The target is a spore coat U domain-containing protein from Gammaproteobacteria, possibly just one domain of the full protein. The site of interest is made of beta strands and their adjoining loops, drawn largely from a stretch early in the chain and another at its C-terminal end.

Target sequence: MKAILRWASGLLLALTGLVMTAAAQAASCQVSASGVNFGSFSPLTLDFVDSTGNITVNCTDVVGYSIALSAGNGSYSLRSMIFGTQTLEYNLYLDAAYQQVWGDDSSGNNNVVTAANPVDGQNYVHTIYGRIPLSSSRGNQVGTYTDTISIIVNY

Starting minibinder sequence: MDDDQDRDRRRARLVLRNWVRREFGSGAEVESDDNSYRFRYVDDDGREYDFFLIRLTASADAVER

Structure prediction before any mutation:
Amino acid sequence: MKAILRWASGLLLALTGLVMTAAAQAASCQVSASGVNFGSFSPLTLDFVDSTGNITVNCTDVVGYSIALSAGNGSYSLRSMIFGTQTLEYNLYLDAAYQQVWGDDSSGNNNVVTAANPVDGQNYVHTIYGRIPLSSSRGNQVGTYTDTISIIVNY
Amino acid sequence: MDDDQDRDRRRARLVLRNWVRREFGSGAEVESDDNSYRFRYVDDDGREYDFFLIRLTASADAVER
């Protein structure tokens, strides 16, 4: 027996030099995303403020995937961006009618995006629809409001 | 700074690990690599699921006339 641990017990390292990199011999995906930038707005404006962002998924040997978003600040029913102690309400949707909240399907009122049988090596772009809703309290301080959302792609 | 980014990545991994275990049970195994927040779960049937985590920023600039 070699002084090194038996390769069979050491995750069969003798088979590939890719074991250390966890190079996928099975399904793999690469994911990138833009932000959702609502731009500049007046706190005195009472209209919706809408924007979009993109999530791009490229997979190999995947039969399907789902995309969940974390709640960020606030909740899936109403997210918030933060500037100091000030908040700015918003939400993220998977549809252009702003009806289906993009979340993690953990409650009955939020959803995930799903895709079946993606073509190996092809980019798939999923649009995030963002909306700052009408608010009777839109007296926000001047400043930059932000929120950080985790994107979880399950494949 | 590199240190801030590394700390942020470590925190994100812990958040994702806790989320995966809450959603898929205590038996979920989570692995990650240096260049992505890739995590893996194997269910009771032996089916492997991979998770890829990245983050996006939602932002808005409130301005006055």

Every structure and outcome described here is a model's prediction, and none comes from an experiment. The 65-residue starting design has no reliably predicted position on the target. It serves as the current lead, and each round applies its mutations to whichever design holds that place.

The first round tests Ala62Gly, in the binder's second strand. Per the model, it probably impairs recognition of the target. Neither version docks convincingly, so there are no contacts to interpret. Glycine makes a backbone more flexible, which may be a cost in a strand. Ala62 stays.

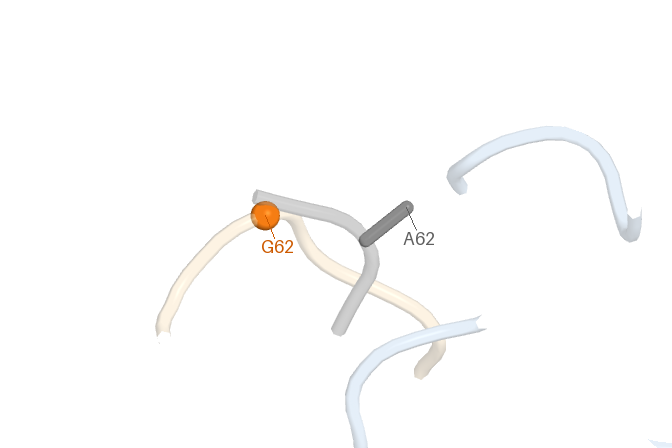
The Ala62Gly site, with no target residue near enough to draw; in the close-ups, old side chains are gray, new ones orange and target residues blue. Each close-up shows one of several predicted models, with close polar atoms joined by dashes; some don't hold up in repeat predictions, and the text doesn't count them.

With Ile54His, also in the second strand, the predicted affinity stays about where it was. A branched hydrocarbon gives way to a polar ring, but the binder's placement remains uncertain, so this says little about what the position prefers. The current lead keeps Ile54.

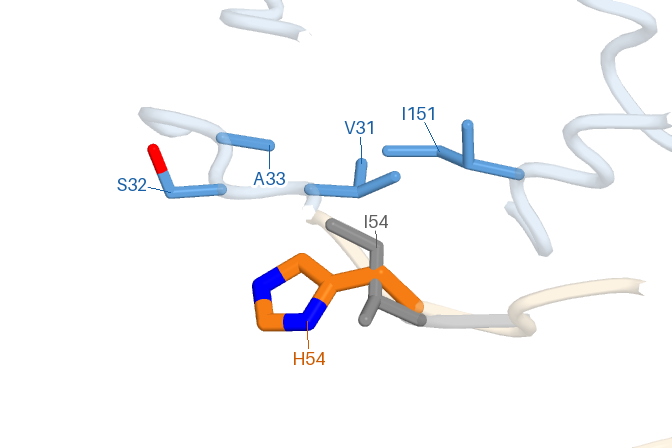
Ile54His, shown with target Val31, Ser32, Ala33 and Ile151.

Once Ala60Ser is introduced further along that strand, the design is expected to be a weaker binder. The mutation adds only a hydroxyl group, and with no dependable binding mode before or after, contacts cannot explain the loss. It is dropped.

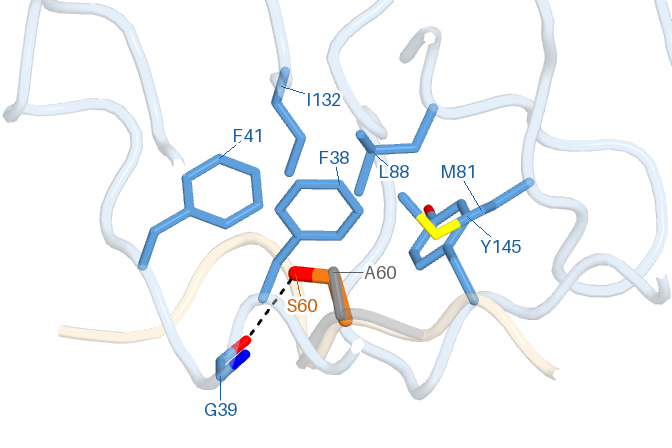
Ala60Ser among target residues including Phe38, Phe41, Met81 and Tyr145.

Asp50Arg, another second-strand mutation, greatly strengthens predicted binding. The binder now settles into a defined position, where Arg50 lies against target Ala27 and Tyr155 and forms a backbone hydrogen bond with the latter. Tyr155 ends the target chain shown, so its terminal carboxylate may favor a long, positive neighbor over a short, negative one. This design becomes the current lead.

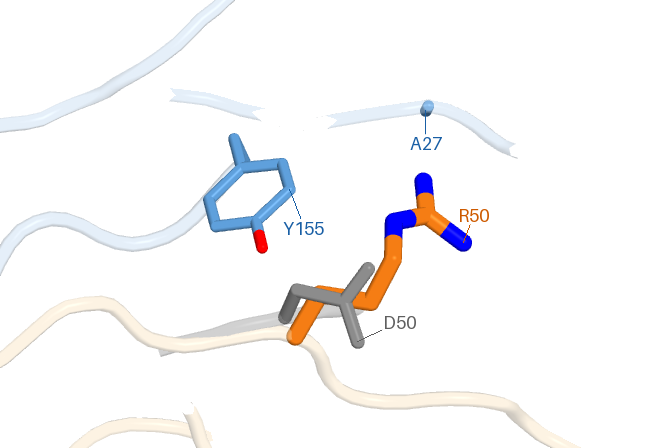
Asp50Arg beside target Ala27 and Tyr155.

Next comes Glu23Arg, in the binder's helix, which by the model's account probably enhances recognition of the target. Glu23 makes no consistent contact, whereas Arg23 hydrogen bonds to the backbone of target Asp104. Binder Trp19 also comes to rest on Asp104, while binder Glu64 leaves target Val142. The target loop here carries both Asp104 and Asp105, so a positive charge is plausibly a better match. Arg23 is carried forward.

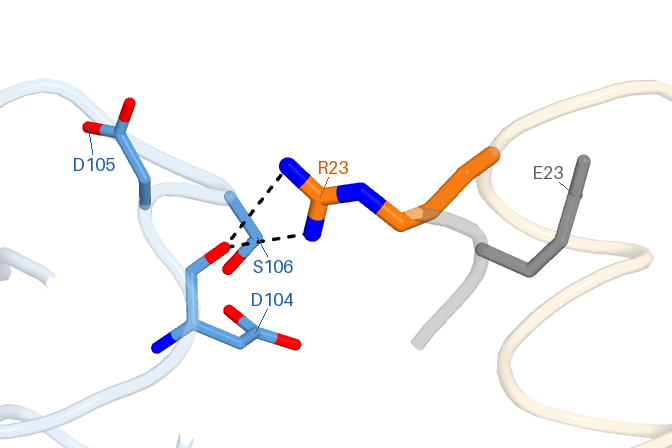
Glu23Arg near target Asp104, Asp105 and Ser106.

With Ala60Arg, Asp61Pro and Val63Leu together, the computed affinity falls steeply, and the binder no longer docks reliably. In the current lead, Ala60 nestles against target Phe38, Phe41 and Met81 and pairs its backbone with Tyr145. Asp61 makes backbone hydrogen bonds with target Gly39 and Phe41, and Val63, in the following loop, does so with Phe41. Arginine may be too large and charged for that hydrophobic spot, and proline lacks the amide hydrogen used in strand pairing. The effects cannot be separated, and all are discarded.

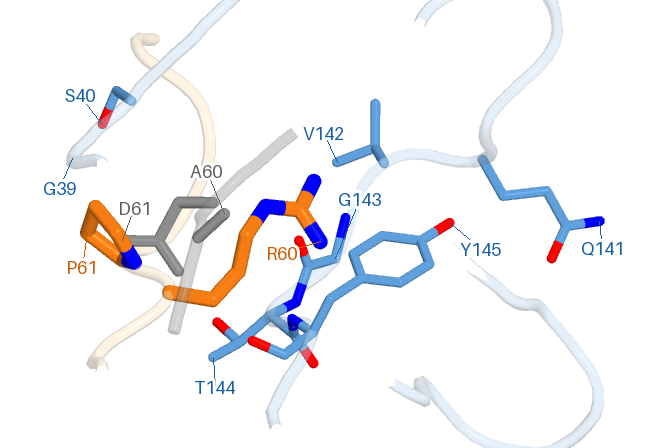
Ala60Arg and Asp61Pro, with target Gly39, Ser40 and the stretch from Gln141 to Tyr145.

Once Leu56Arg, Ala58Lys and Ala62Ser enter the second strand, the design is predicted to bind neither more tightly nor more weakly. Arg56 gives up leucine's packing on target Ile149 but reaches Ala33 and Ser34. Lys58 trades target Met81 for Val36, Leu92 and Ile149, and Ser62 adds a hydrogen bond to the backbone of target Gly139. Each position keeps its backbone pairing, to target Ile149, Asp147 and Gly143 respectively, which may be why such different side chains are tolerated. The current lead stands.

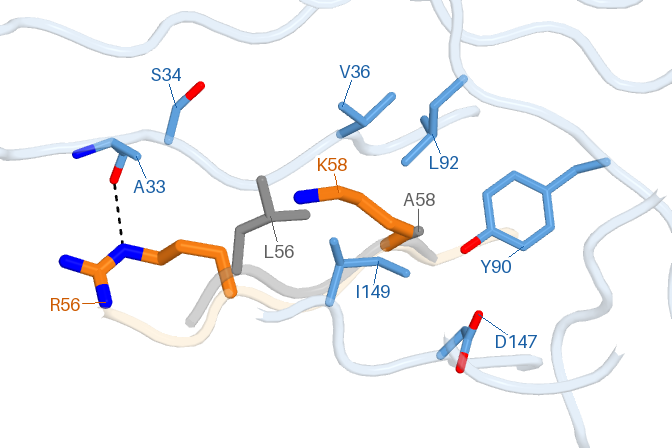
Leu56Arg and Ala58Lys, with target residues including Ala33, Val36, Tyr90 and Ile149.

The next round combines Ala12Val in the helix, Phe39Ser in the first strand and Leu53Ala in the second, and the set strengthens modelled binding by a wide margin. Val12 just brushes target Ser150, which Ala12 does not reliably reach. Position 39 makes no lasting target contact in either form. Leu53 rests on target Ile152, whereas Ala53 only grazes Ile151 and Ile152. These small changes do not explain so large a gain. Removing bulk may let the binder seat better, but no single mutation can be credited. All three join the current lead.

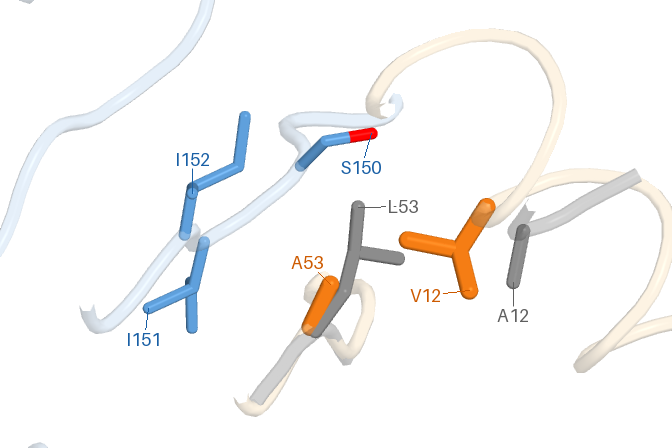
Ala12Val and Leu53Ala next to target Ser150, Ile151 and Ile152.

Per the model, Trp19Tyr, Phe51Ala and Ile54Val together probably leave recognition of the target intact. On the helix, Tyr19 keeps tryptophan's contact with target Ile152, loses Asp104 and gains a hydrogen bond to Asn154. Ala51 only skims the target where Phe51 leans on Asn154. Val54 lets go of target Ser32 but retains Val31 and the backbone pairing with Ile151. Gains and losses appear to balance, and the set is not adopted.

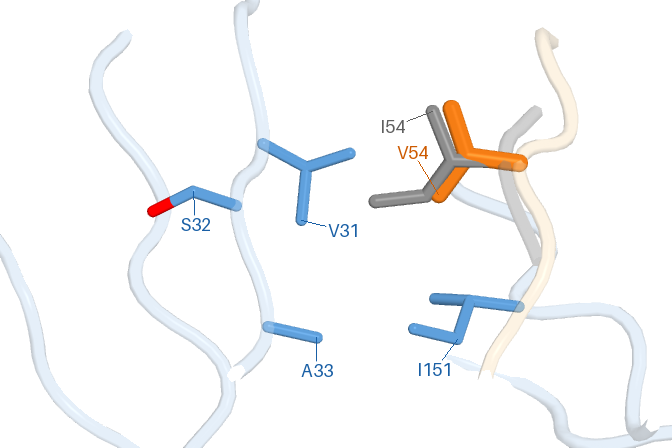
Ile54Val, shown with target Val31, Ser32, Ala33 and Ile151.

With Phe52Leu alone, the predicted affinity falls sharply. Both second-strand side chains touch target Gln30 and Val31, and both residues pair with the backbone of Val153, so the local contacts do not account for the drop. Elsewhere, binder Arg38 exchanges its hydrogen bond to target Gln30 for one to Tyr155. The broad, flat ring of phenylalanine may fit this spot in a way leucine cannot. Phe52 is retained.

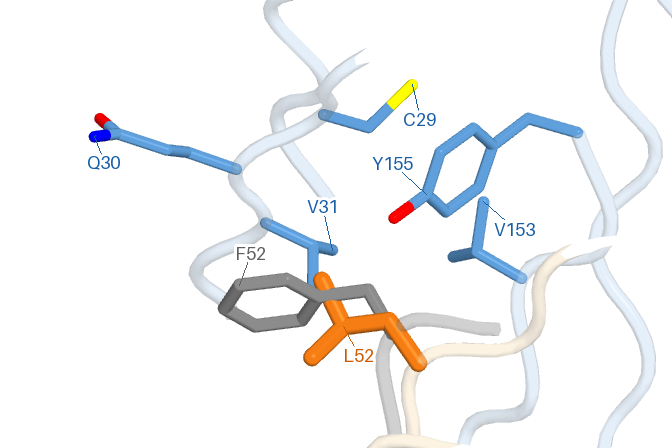
Phe52Leu among target Cys29, Gln30, Val31, Val153 and Tyr155.

Once Ala62Leu is introduced, the design is expected to bind about as tightly as before. Leucine preserves alanine's contacts with target Phe41 and Tyr145 and its backbone bond to Gly143, and extends to Pro43 and Asn140. There seems to be room here, but filling it brings no clear benefit. The current lead keeps alanine.

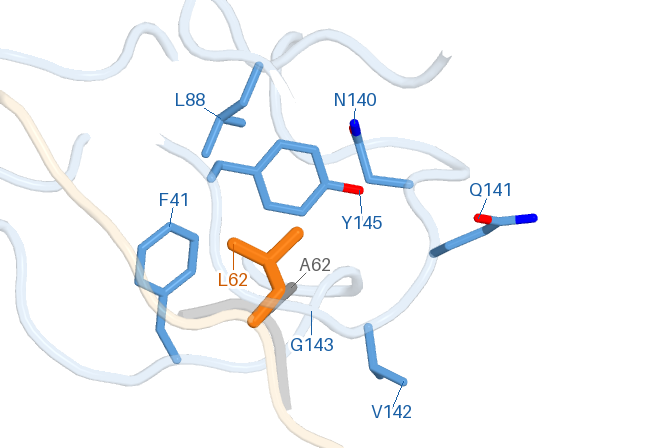
Ala62Leu, with target residues including Phe41, Asn140, Gly143 and Tyr145.

Arg23Ser, in the helix, severely weakens predicted binding. In the current lead, Arg23 hydrogen bonds to the backbone of target Asp104 and forms a salt bridge with Asp105, while the short, neutral serine holds on to neither. Together with the earlier glutamate, this suggests that simply removing a negative charge is not enough, and that the loop rewards a positive group able to reach it. Arg23 stays.

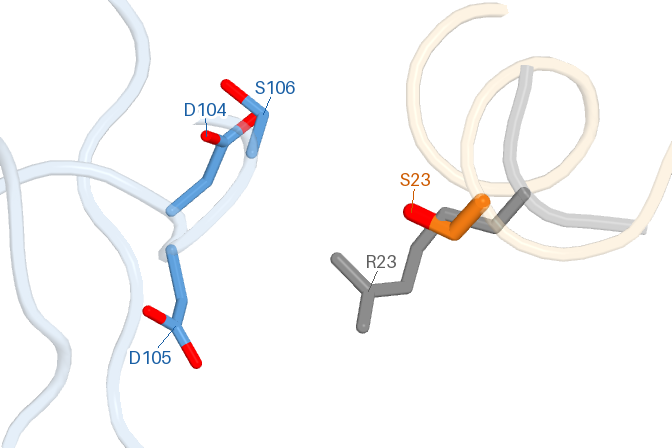
Arg23Ser near target Asp104, Asp105 and Ser106.

Phe51Gly, Ala62Ile and Val63Thr come next, and per the model they probably impair recognition badly. Gly51 makes only glancing contact with target Val153 and Asn154. Ile62 adds target Pro43, Leu88 and Val142 to alanine's contacts, while Thr63 loses valine's packing on Ser40. Binder Arg38 also releases target Cys29 and Gln30, and binder Phe52 leaves Gln30. Since an earlier set tolerated Ala51, glycine's flexibility is a more likely culprit than the missing ring, though the other mutations could contribute. None is kept.

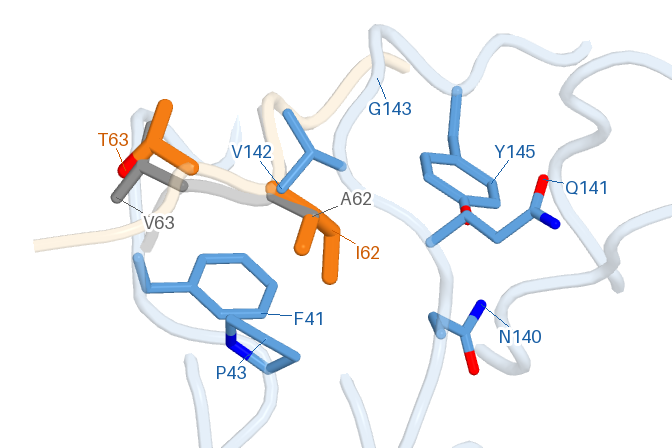
Ala62Ile and Val63Thr, with target residues including Phe41, Pro43, Val142 and Tyr145.

With Thr57Gly, in the second strand, the computed affinity holds roughly steady. The side-chain contact with target Thr146 disappears, but the backbone hydrogen bond to Val36 survives, and neighboring binder Leu56 picks up target Gly35 and Ile128. This position appears to contribute mainly through its backbone. With nothing gained, Thr57 remains.

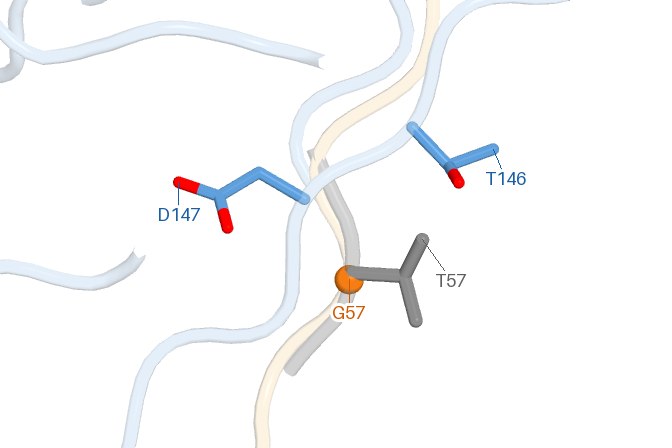
Thr57Gly beside target Thr146 and Asp147.

Once Leu16Phe is introduced into the helix, the design becomes a much weaker binder in the prediction. Leu16 sits on target Ile152, but Phe16 lies against Asn154 instead. Binder Val15 loses target Ser150, and binder Arg38 loses Cys29 and Gln30. The larger, stiffer side chain may disturb how the helix lies across the target's last strand. The mutation is set aside.

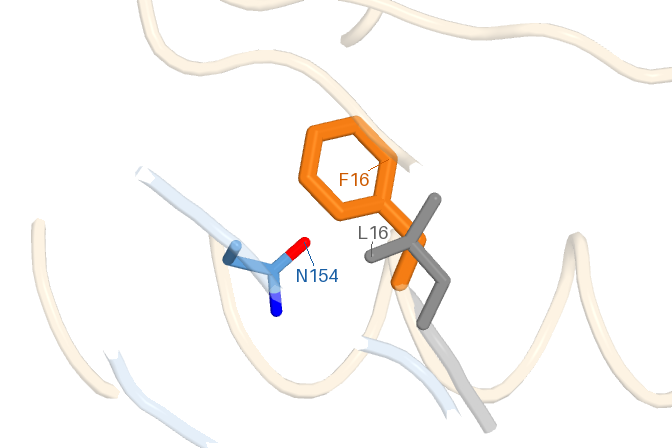
Leu16Phe near target Asn154.

Arg38Tyr, in the first strand, leaves predicted binding essentially unchanged. Tyrosine keeps the hydrogen bond to the backbone of target Cys29 and packs against that residue, while giving up the bond to Gln30. A positive charge therefore seems unnecessary here, and losing the Gln30 bond need not be costly. The current lead keeps Arg38.

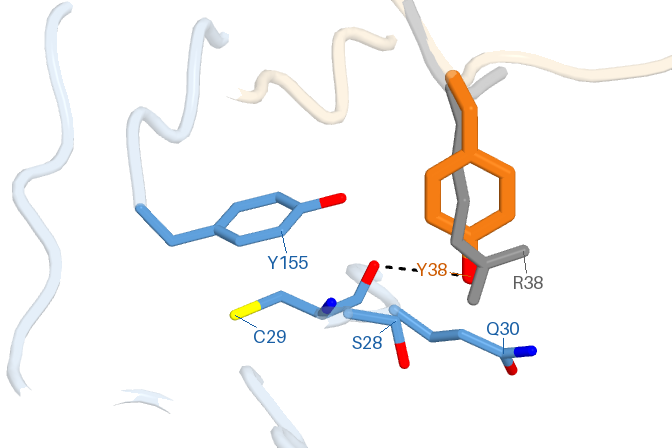
Arg38Tyr with target Ser28, Cys29, Gln30 and Tyr155.

Per the model, Val12Glu, Phe52Trp and Ala53Lys together probably impair recognition to a large degree. The binder shifts on the target. Glu12 hydrogen bonds to target Ser70 and Ser150, Lys53 lies on Thr148, and Trp52 pairs its backbone with Ile151 instead of Val153, suggesting that the strand has slipped out of register. Binder Arg50 loses its backbone bond to target Tyr155, and binder Asp8 ends up near the like-charged target Asp147. The new bonds apparently cannot repay this displacement, whichever mutation causes it, and the set is dropped.

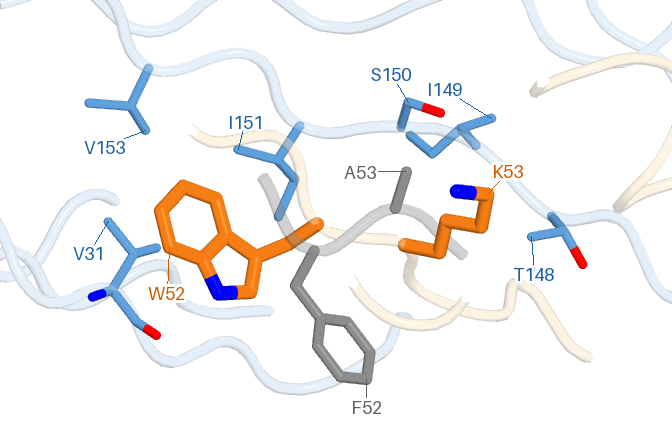
Phe52Trp and Ala53Lys, with target residues including Val31, Thr148, Ile151 and Val153.

With Tyr49Arg, Thr57Ala and Asp61Asn, all in the second strand, the expected affinity falls a long way. Tyr49 scarcely meets target Asn154, whereas Arg49 hydrogen bonds to it and to the backbone of Tyr155. Ala57 loses target Thr146, as the tolerated glycine did, and Asn61 keeps aspartate's bonds to Gly39, Phe41 and Thr144. Binder Val15 leaves target Ser150, but the contacts offer no convincing explanation for so large a decline. The current lead is unchanged.

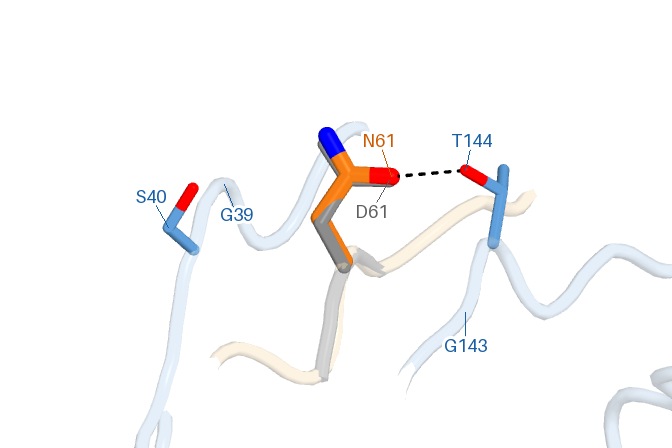
Asp61Asn with target Gly39, Ser40, Gly143 and Thr144.

The best design overall is the one from round eight, carrying Ala12Val, Glu23Arg, Phe39Ser, Asp50Arg and Leu53Ala. It has a confidently modelled interface and is predicted to bind far better than the starting design.

Final sequence: MDDDQDRDRRRVRLVLRNWVRRRFGSGAEVESDDNSYRSRYVDDDGREYRFFAIRLTASADAVER

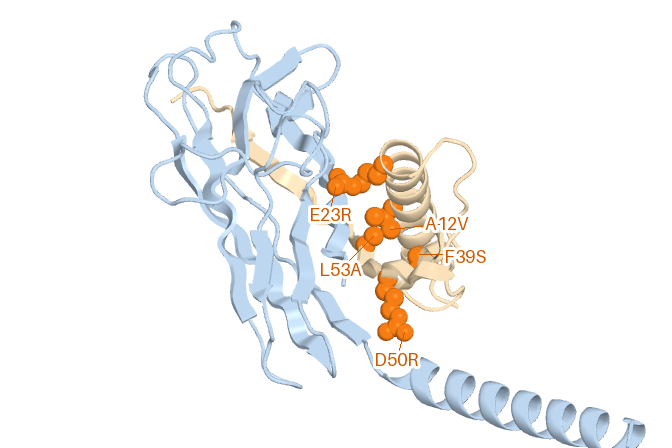
The whole final complex, with the target in pale blue, the binder in pale orange and the side chains that differ from the start as orange spheres.

The predictions favor a binder that lays a long strand along the target's own. Binder residues 50 to 62 pair their backbone at alternate positions with the target stretch from Tyr155 back to Gly143, while positions 57, 59, 61 and 63 bond to the stretch from Val36 to Phe41. On this framework, the favored side chains are arginine at 50 beside target Tyr155, phenylalanine at 52 against Gln30 and Val31, and alanine at 60 against Phe38, Phe41 and Met81. From the helix, the model prefers leucine at 16 on target Ile152 and arginine at 23 facing Asp104 and Asp105. Val12, Ser39 and Ala53 are supported only as a group. Binder positions 38, 57 and 62 accept some variation, as do 19, 51, 54, 56 and 58 in the combinations tried.

The predictions argue against acidic residues at binder positions 23 and 50, serine at 23, leucine at 52 and phenylalanine at 16. They also suggest caution with proline in the pairing strand, a large charged side chain at 60, and any change that shifts the strand's register. Extra contacts alone are a poor guide, since several variants gain them with no improvement in predicted binding.